# Substitutions in a nanobody designed against a DUF1918 protein

The starting design was a 126-residue nanobody with no reliably predicted position on its target, a DUF1918 domain-containing protein from Actinomycetes. All structures and binding effects described here came from computational prediction, not from experiments.

Target sequence: MRAAVGDLIVSRPAVVGGHVREGVVVELRHPDGQPPFVVEWSDTGERTLVFPGPDTKVERHAEGSGA

Starting nanobody: QVQLVESGGGLVQAGGSLRLSCAVSGRTISDLDIGWFRQAPGKEREFVAGIRDRRGMTYVADSAKGRFTISRDNAKNSVYLQMDSLKPEDTALYYCAAQDIEYDLMIFDEKSFDYWGQGTQVTVSS

Backbone model:
């Protein structure tokens, strides 16, 4: 998985009844965008070093998804 | 209640090796993300290595890459940090920490870890 600054990270819950957590990539530790990267979480505003899982989604920051 | 007990610290000469152990009780390690952190005198605590037991995912901080290896033993419910090619700057109090697996990604920020051991001292002399 590769990411760029400004990309949306969508992490799915690992537990039944959990909710999706979203954050924005604010810093890359590798110039080519390979993990890990720093994500600012929308729910807390905190910045954390993140290693994505195999099911983690990266959505590009350019324009919102078409409806 | 999750309890973590570190062991294996000590005094070692530069270039030497140590193996730290983290024995976990109260929860199976297959349900946790487990990480090693360290704090040198006068410095902030920093991430060293982490492992997610379910998928065998491991990560090592850039400062330790190629020198430290994290592993697990499910039968002993324990996680290990093999430290090779030790340098004086590796001198620190090493903590084992754990967090519940809530999401499909791993976060190795100390504030996301809810369970902590007491630490084991590693001292590397020249």

Residues are numbered sequentially along each chain, not by an antibody scheme. Each variant was compared with the parent sequence, the best design up to that point.

## M to G at position 57 and E to R at position 102

Neither M57 in the nanobody's CDR2 loop nor E102 in CDR3 had a known target partner. Predicted binding was essentially unchanged, and the parent sequence was retained. Removing one side chain and reversing another's charge left the binding position unresolved.

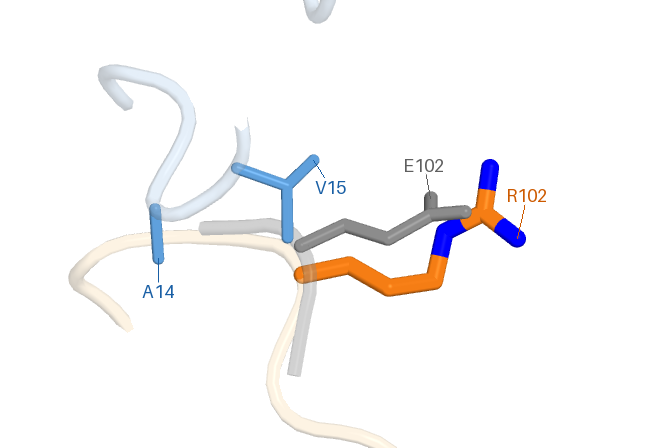
E to R at position 102 beside target A14 and V15, with the old side chain gray, the new one orange and target residues blue. Throughout, dashed lines are the polar contacts of just the one model drawn; the text follows the consensus of the predictions, so the two can differ.

## Y to F at position 59 and D to N at position 104

These substitutions removed a hydroxyl from CDR2 and a negative charge from CDR3, at sites without established contacts. The predicted effect was negative. No dependable complex emerged to explain why.

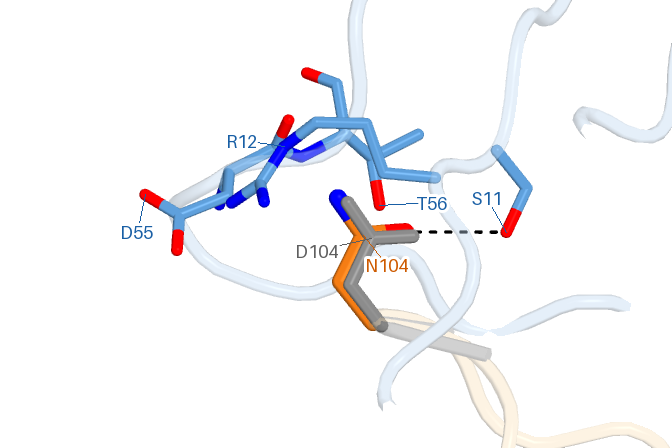
D to N at position 104, with target S11, R12, D55 and T56.

## Y to F at position 103 and D to T at position 104

Adjacent CDR3 residues, neither reliably placed on the target, lost a hydroxyl and a charge. The calculation disfavored the pair. With the docking still uncertain, no particular interaction could be blamed.

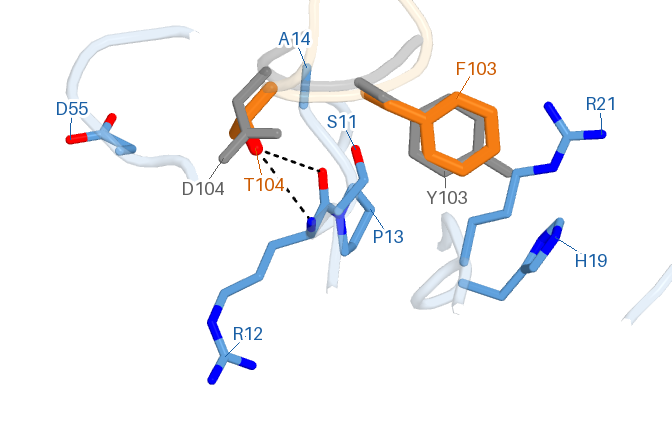
Y to F at position 103 and D to T at position 104, near target S11, R12, P13, A14 and R21.

## Y to D at position 103 and D to P at position 104

Here the same unplaced residues became an acid and a proline. Predicted binding was reduced. Proline restricts the backbone and lacks an amide hydrogen, but no trustworthy structure showed whether that mattered.

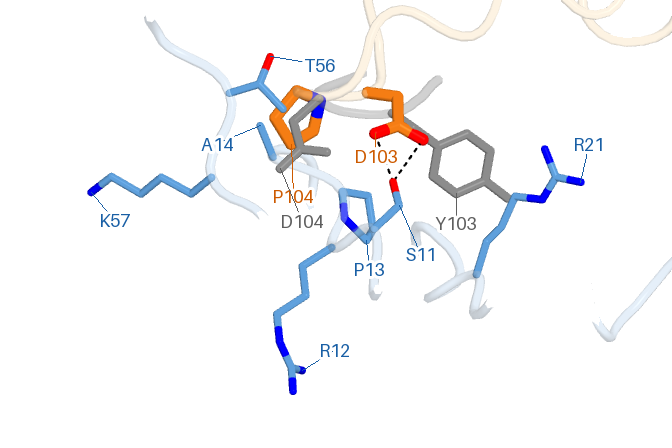
Y to D at position 103 and D to P at position 104, near target S11, R12, R21 and T56.

## F to Q at position 108

A polar amide replaced CDR3's F108, whose partners were unknown. The substitution was computed to be unfavorable. The nanobody remained unsettled, though the result suggested that hydrophobic character was useful here.

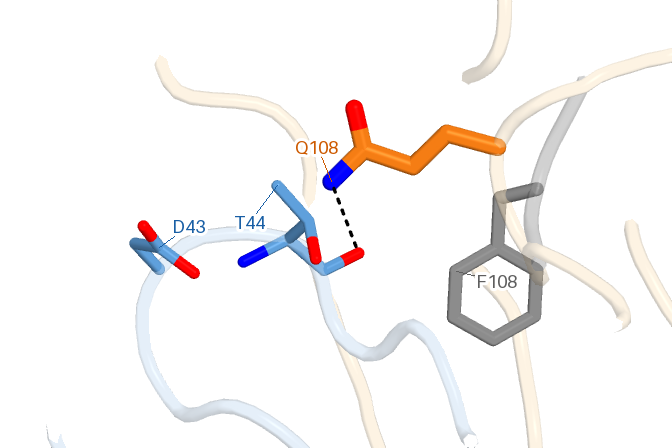
F to Q at position 108 near target D43 and T44, with the earlier nanobody overlaid on the new pose.

## D to A at position 104 and I to L at position 107

This variant trimmed D104 and moved the branch point of I107, both CDR3 residues without defined contacts. It was predicted to diminish binding. Again, no clear interface formed.

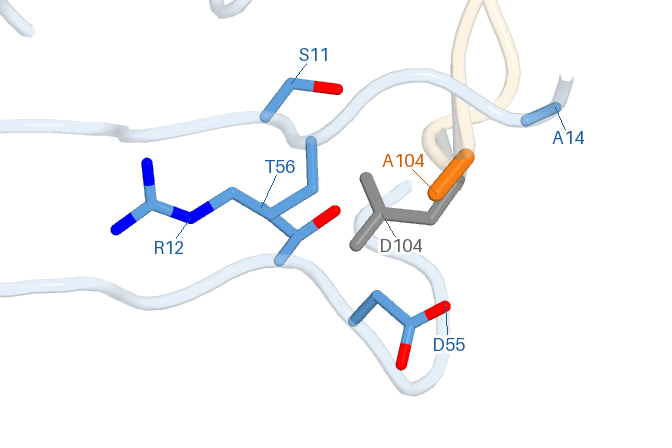
D to A at position 104, with target S11, R12, A14, D55 and T56.

## M to G at position 106 and I to M at position 107

Two hydrophobic CDR3 residues with no assigned partners gave way to more flexible ones. The predicted effect was negative. A looser loop may have contributed, but the placement was too uncertain to tell.

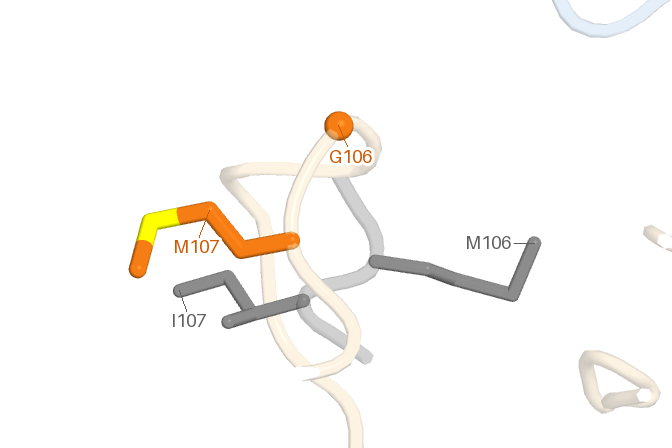
M to G at position 106 and I to M at position 107, with the earlier nanobody overlaid on the new pose and no target residue nearby.

## Y to H at position 103 and D to H at position 109

Histidines replaced Y103 and D109 in CDR3, where contacts were still undetermined. Predicted binding fell. The model offered no reliable arrangement from which to infer a cause.

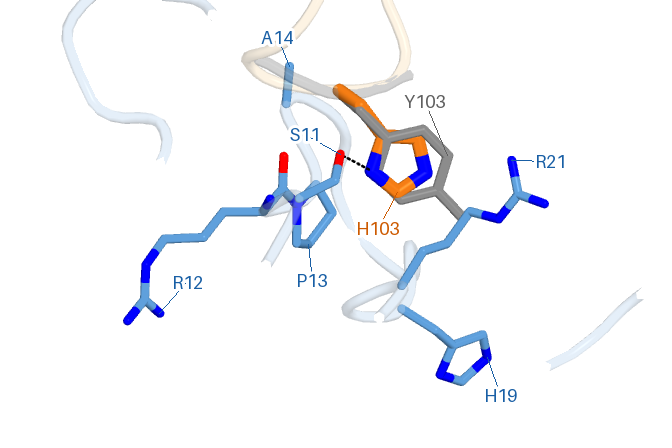
Y to H at position 103, near target S11, R12, P13, A14, H19 and R21.

## Y to F at position 59 and D to H at position 109

This variant recombined two earlier substitutions, one in CDR2 and one in CDR3, at sites lacking known partners. It was disfavored by the calculation and did not dock convincingly. The starting design remained the parent sequence.

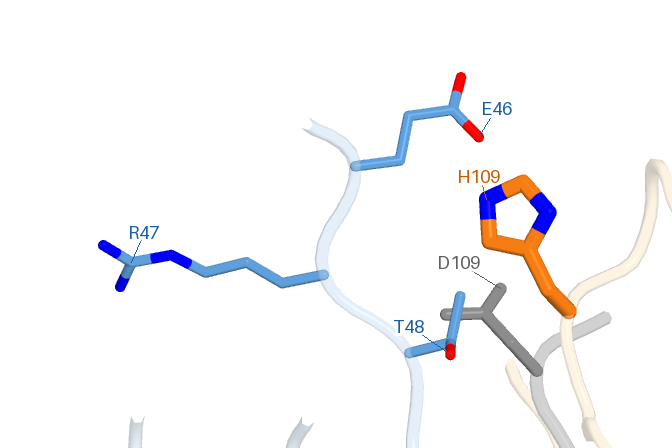
D to H at position 109, with target E46, R47 and T48.

## D to A at position 33 and I to F at position 107

An acid was removed from CDR1 and an aromatic ring added to CDR3, where neither old residue had defined contacts. The predicted effect was strongly positive, and this variant became the parent sequence.

A credible interface appeared. The nanobody's F107 lay against target W41, T48 and V50, while its A33 made no consistent contact. The broad ring probably suited this largely hydrophobic strand surface, which could explain why leucine and methionine had not helped in earlier pairs. Removing the charge at position 33 may also have contributed, since neither substitution was tried alone.

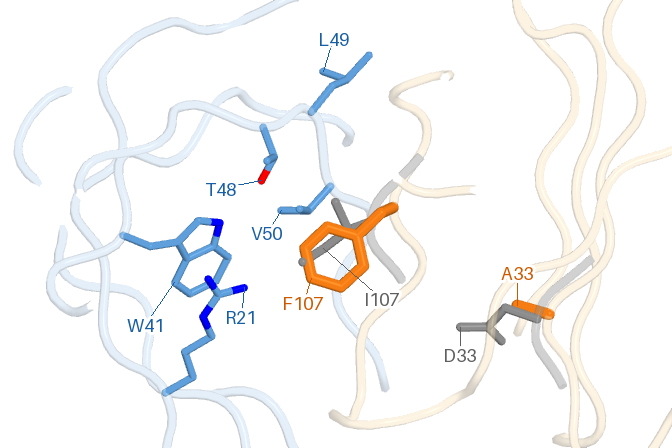
I to F at position 107 and D to A at position 33, with target R21, W41, T48, L49 and V50.

## Y to D at position 59 and I to L at position 101

In the new parent sequence, Y59 rested on target P36 and F51, and I101 in CDR3 grazed target A14. Substituting both was predicted to diminish binding sharply. The defined docking vanished, plausibly because a short, charged aspartate could not replace a ring on a nonpolar patch.

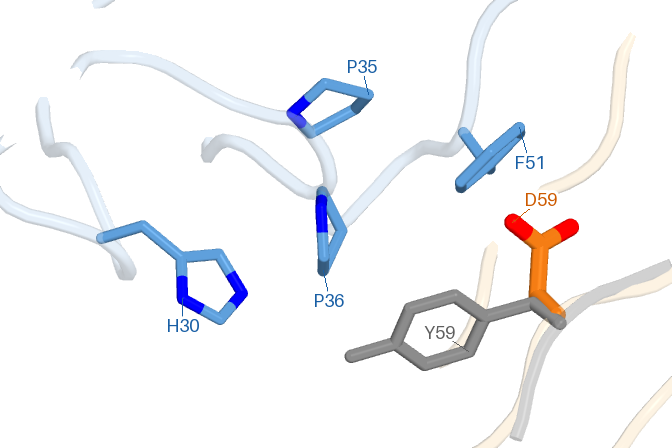
Y to D at position 59 near target H30, P35, P36 and F51, with the variant overlaid on the earlier pose.

## Y to L at position 59 and Y to F at position 103

The nanobody's Y59 covered target P36 and F51, while its Y103 met target P13 and R21. Replacing both was computed to be highly unfavorable, and the complex again became uncertain. Both sites stayed hydrophobic, so ring shape at 59 or a tyrosine hydroxyl may have mattered.

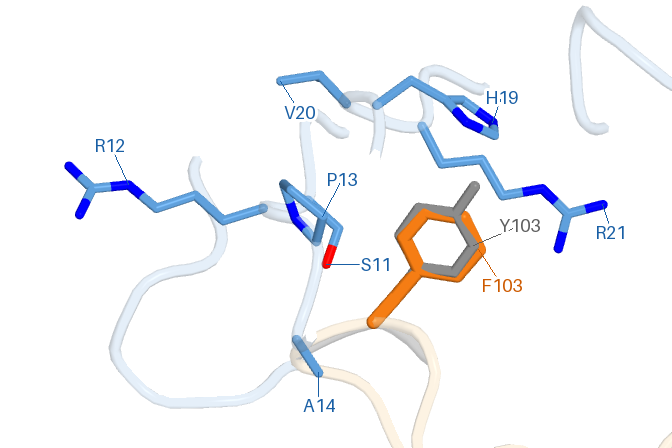
Y to F at position 103, among target residues including P13, H19 and R21.

## Y to S at position 103 and F to W at position 108

This variant shrank Y103, which touched target P13 and R21, and enlarged F108. That phenylalanine contacted target P36, L49 and F51 and shared a backbone hydrogen bond with L49. Predicted binding was greatly reduced, and no dependable docking survived. Serine may have left a gap, tryptophan may have crowded its site, or both.

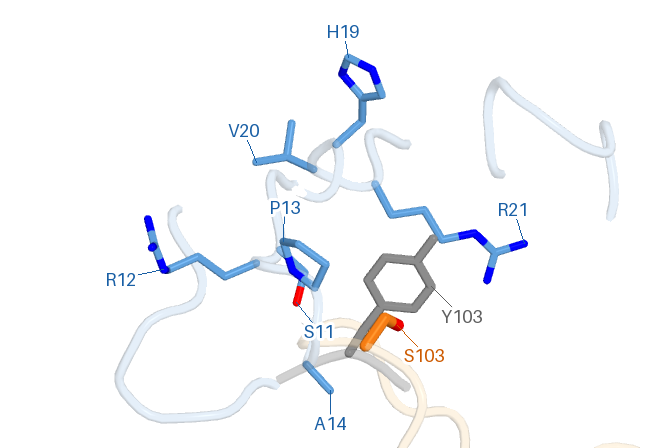
Y to S at position 103 near target P13, H19 and R21, with the variant overlaid on the earlier pose.

## F to L at position 108

Only F108, seated against target P36, L49 and F51, was changed. Leucine was predicted to boost binding substantially and was carried forward.

L108 kept the same partners and the backbone bond to target L49. Elsewhere, the nanobody's framework residue D62 gained a hydrogen bond to target H30, while its L105 lost contact with target P52. The contacts did not fully explain the gain, but a smaller hydrophobic side chain may have let the nanobody seat more comfortably.

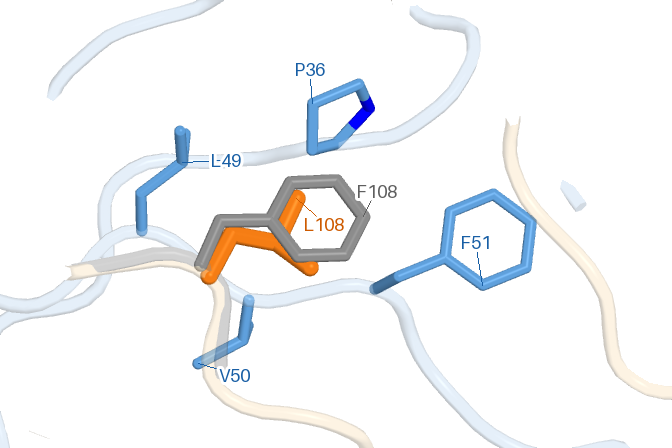
F to L at position 108, with target P36, L49, V50 and F51.

## M to A at position 57 and L to F at position 105

M57 in CDR2 lay along target F51, P52 and G53, and L105 in CDR3 touched target S11, W41 and V50. The calculation strongly disfavored this variant.

A57 had no lasting contact. F105 kept leucine's partners and added target P52, while the nanobody's D104 bonded to target T56 through its side chain instead of its backbone. Lost methionine packing or a loop displaced by the larger ring could each have been responsible.

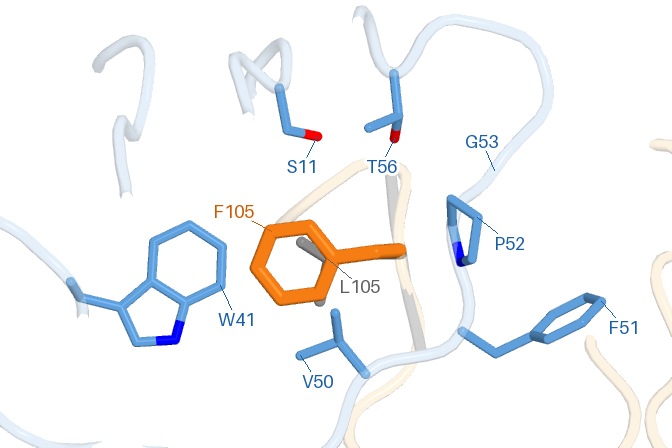
L to F at position 105, among target residues including S11, W41, V50 and P52.

## T to S at position 58 and E to M at position 102

T58 in CDR2 only brushed target F51, and E102 in CDR3 made a backbone hydrogen bond with target A14. Predicted binding was improved, and both substitutions entered the parent sequence.

S58 and M102 preserved those interactions, although the nanobody's M57 slipped off target F51 and P52. No new contact accounted for the result. An uncharged residue may have suited the nonpolar loop around target A14, but the serine's share could not be separated.

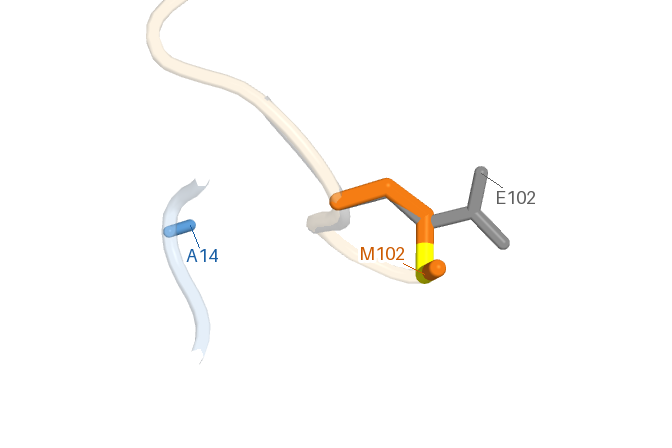
E to M at position 102, beside target A14.

## G to S at position 56 and Y to K at position 59

Within CDR2, G56 skimmed target F51 and Y59 lay on target P36 and F51. Here the predicted effect was strongly negative.

S56 made no stable contact, and K59 retained only target F51. The nanobody's R54 and M57 both left target P54, and R54 lost its salt bridge to target D55. Losing the ring, or glycine's backbone freedom, probably shifted the loop.

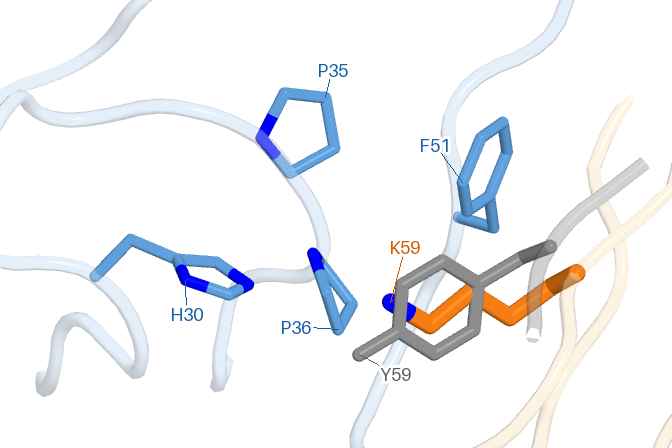
Y to K at position 59, with target H30, P35, P36 and F51.

## L to I at position 108 and D to E at position 109

L108 touched target P36, L49 and F51, while D109 lay against target T48 and L49 and hydrogen-bonded to the L49 backbone. These conservative substitutions were computed to be very unfavorable.

E109 kept aspartate's interactions, but I108 no longer reached target F51. The nanobody's M106 also stopped packing against F51, and its R54 and M57 left target P54. Isoleucine's branch near the backbone may have disturbed the fit, though the longer glutamate could have contributed.

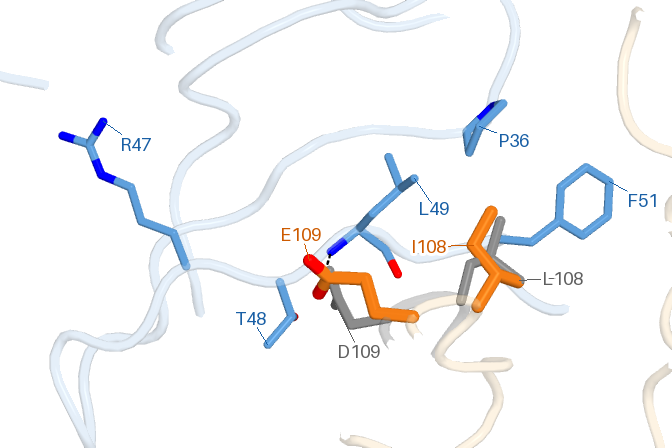
L to I at position 108 and D to E at position 109, with target P36, R47, T48, L49 and F51.

## The final design

The best design carried D to A at position 33, T to S at position 58, E to M at position 102, I to F at position 107 and F to L at position 108. Its interface was modelled with confidence, and its predicted binding far exceeded that of the starting design.

Final nanobody: QVQLVESGGGLVQAGGSLRLSCAVSGRTISDLAIGWFRQAPGKEREFVAGIRDRRGMSYVADSAKGRFTISRDNAKNSVYLQMDSLKPEDTALYYCAAQDIMYDLMFLDEKSFDYWGQGTQVTVSS

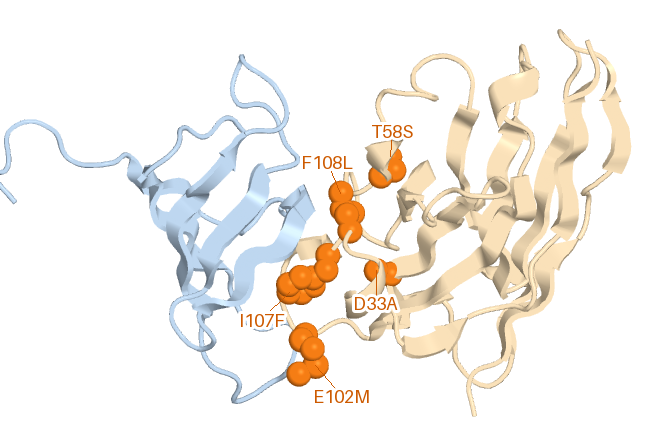
The final complex, with the target pale blue, the nanobody pale orange and the substituted side chains as orange spheres.

## What this target wants from a binder

The predictions favored a CDR3 running along the target strand from T48 to F51, held by backbone hydrogen bonds from the nanobody's M106 and L108. Its hydrophobic side chains covered neighboring patches, with L105 and F107 on target W41 and V50, and L108 on target P36, L49 and F51. Leucine over phenylalanine at 108 was the only gain traced to a single substitution.

Around this core, the favored nanobody kept Y59 on target P36 and F51, Y103 on target R21, and M57 on target G53 and P54. Its polar anchors were R54 to target D55, D62 to target H30, D109 to the target L49 backbone, and M102 to the target A14 backbone. Its D104 hydrogen-bonded to the target loops at R12 and G53 to T56, despite the nearby like charge of target D55.

The calculations argued against glutamine at 108 and, less directly because the changes were paired, against tryptophan or isoleucine there, a ring at 105, alanine at 57, and replacing Y59, Y103 or D104. Overall, they favored hydrophobic side chains matched in shape to each patch over simply larger ones.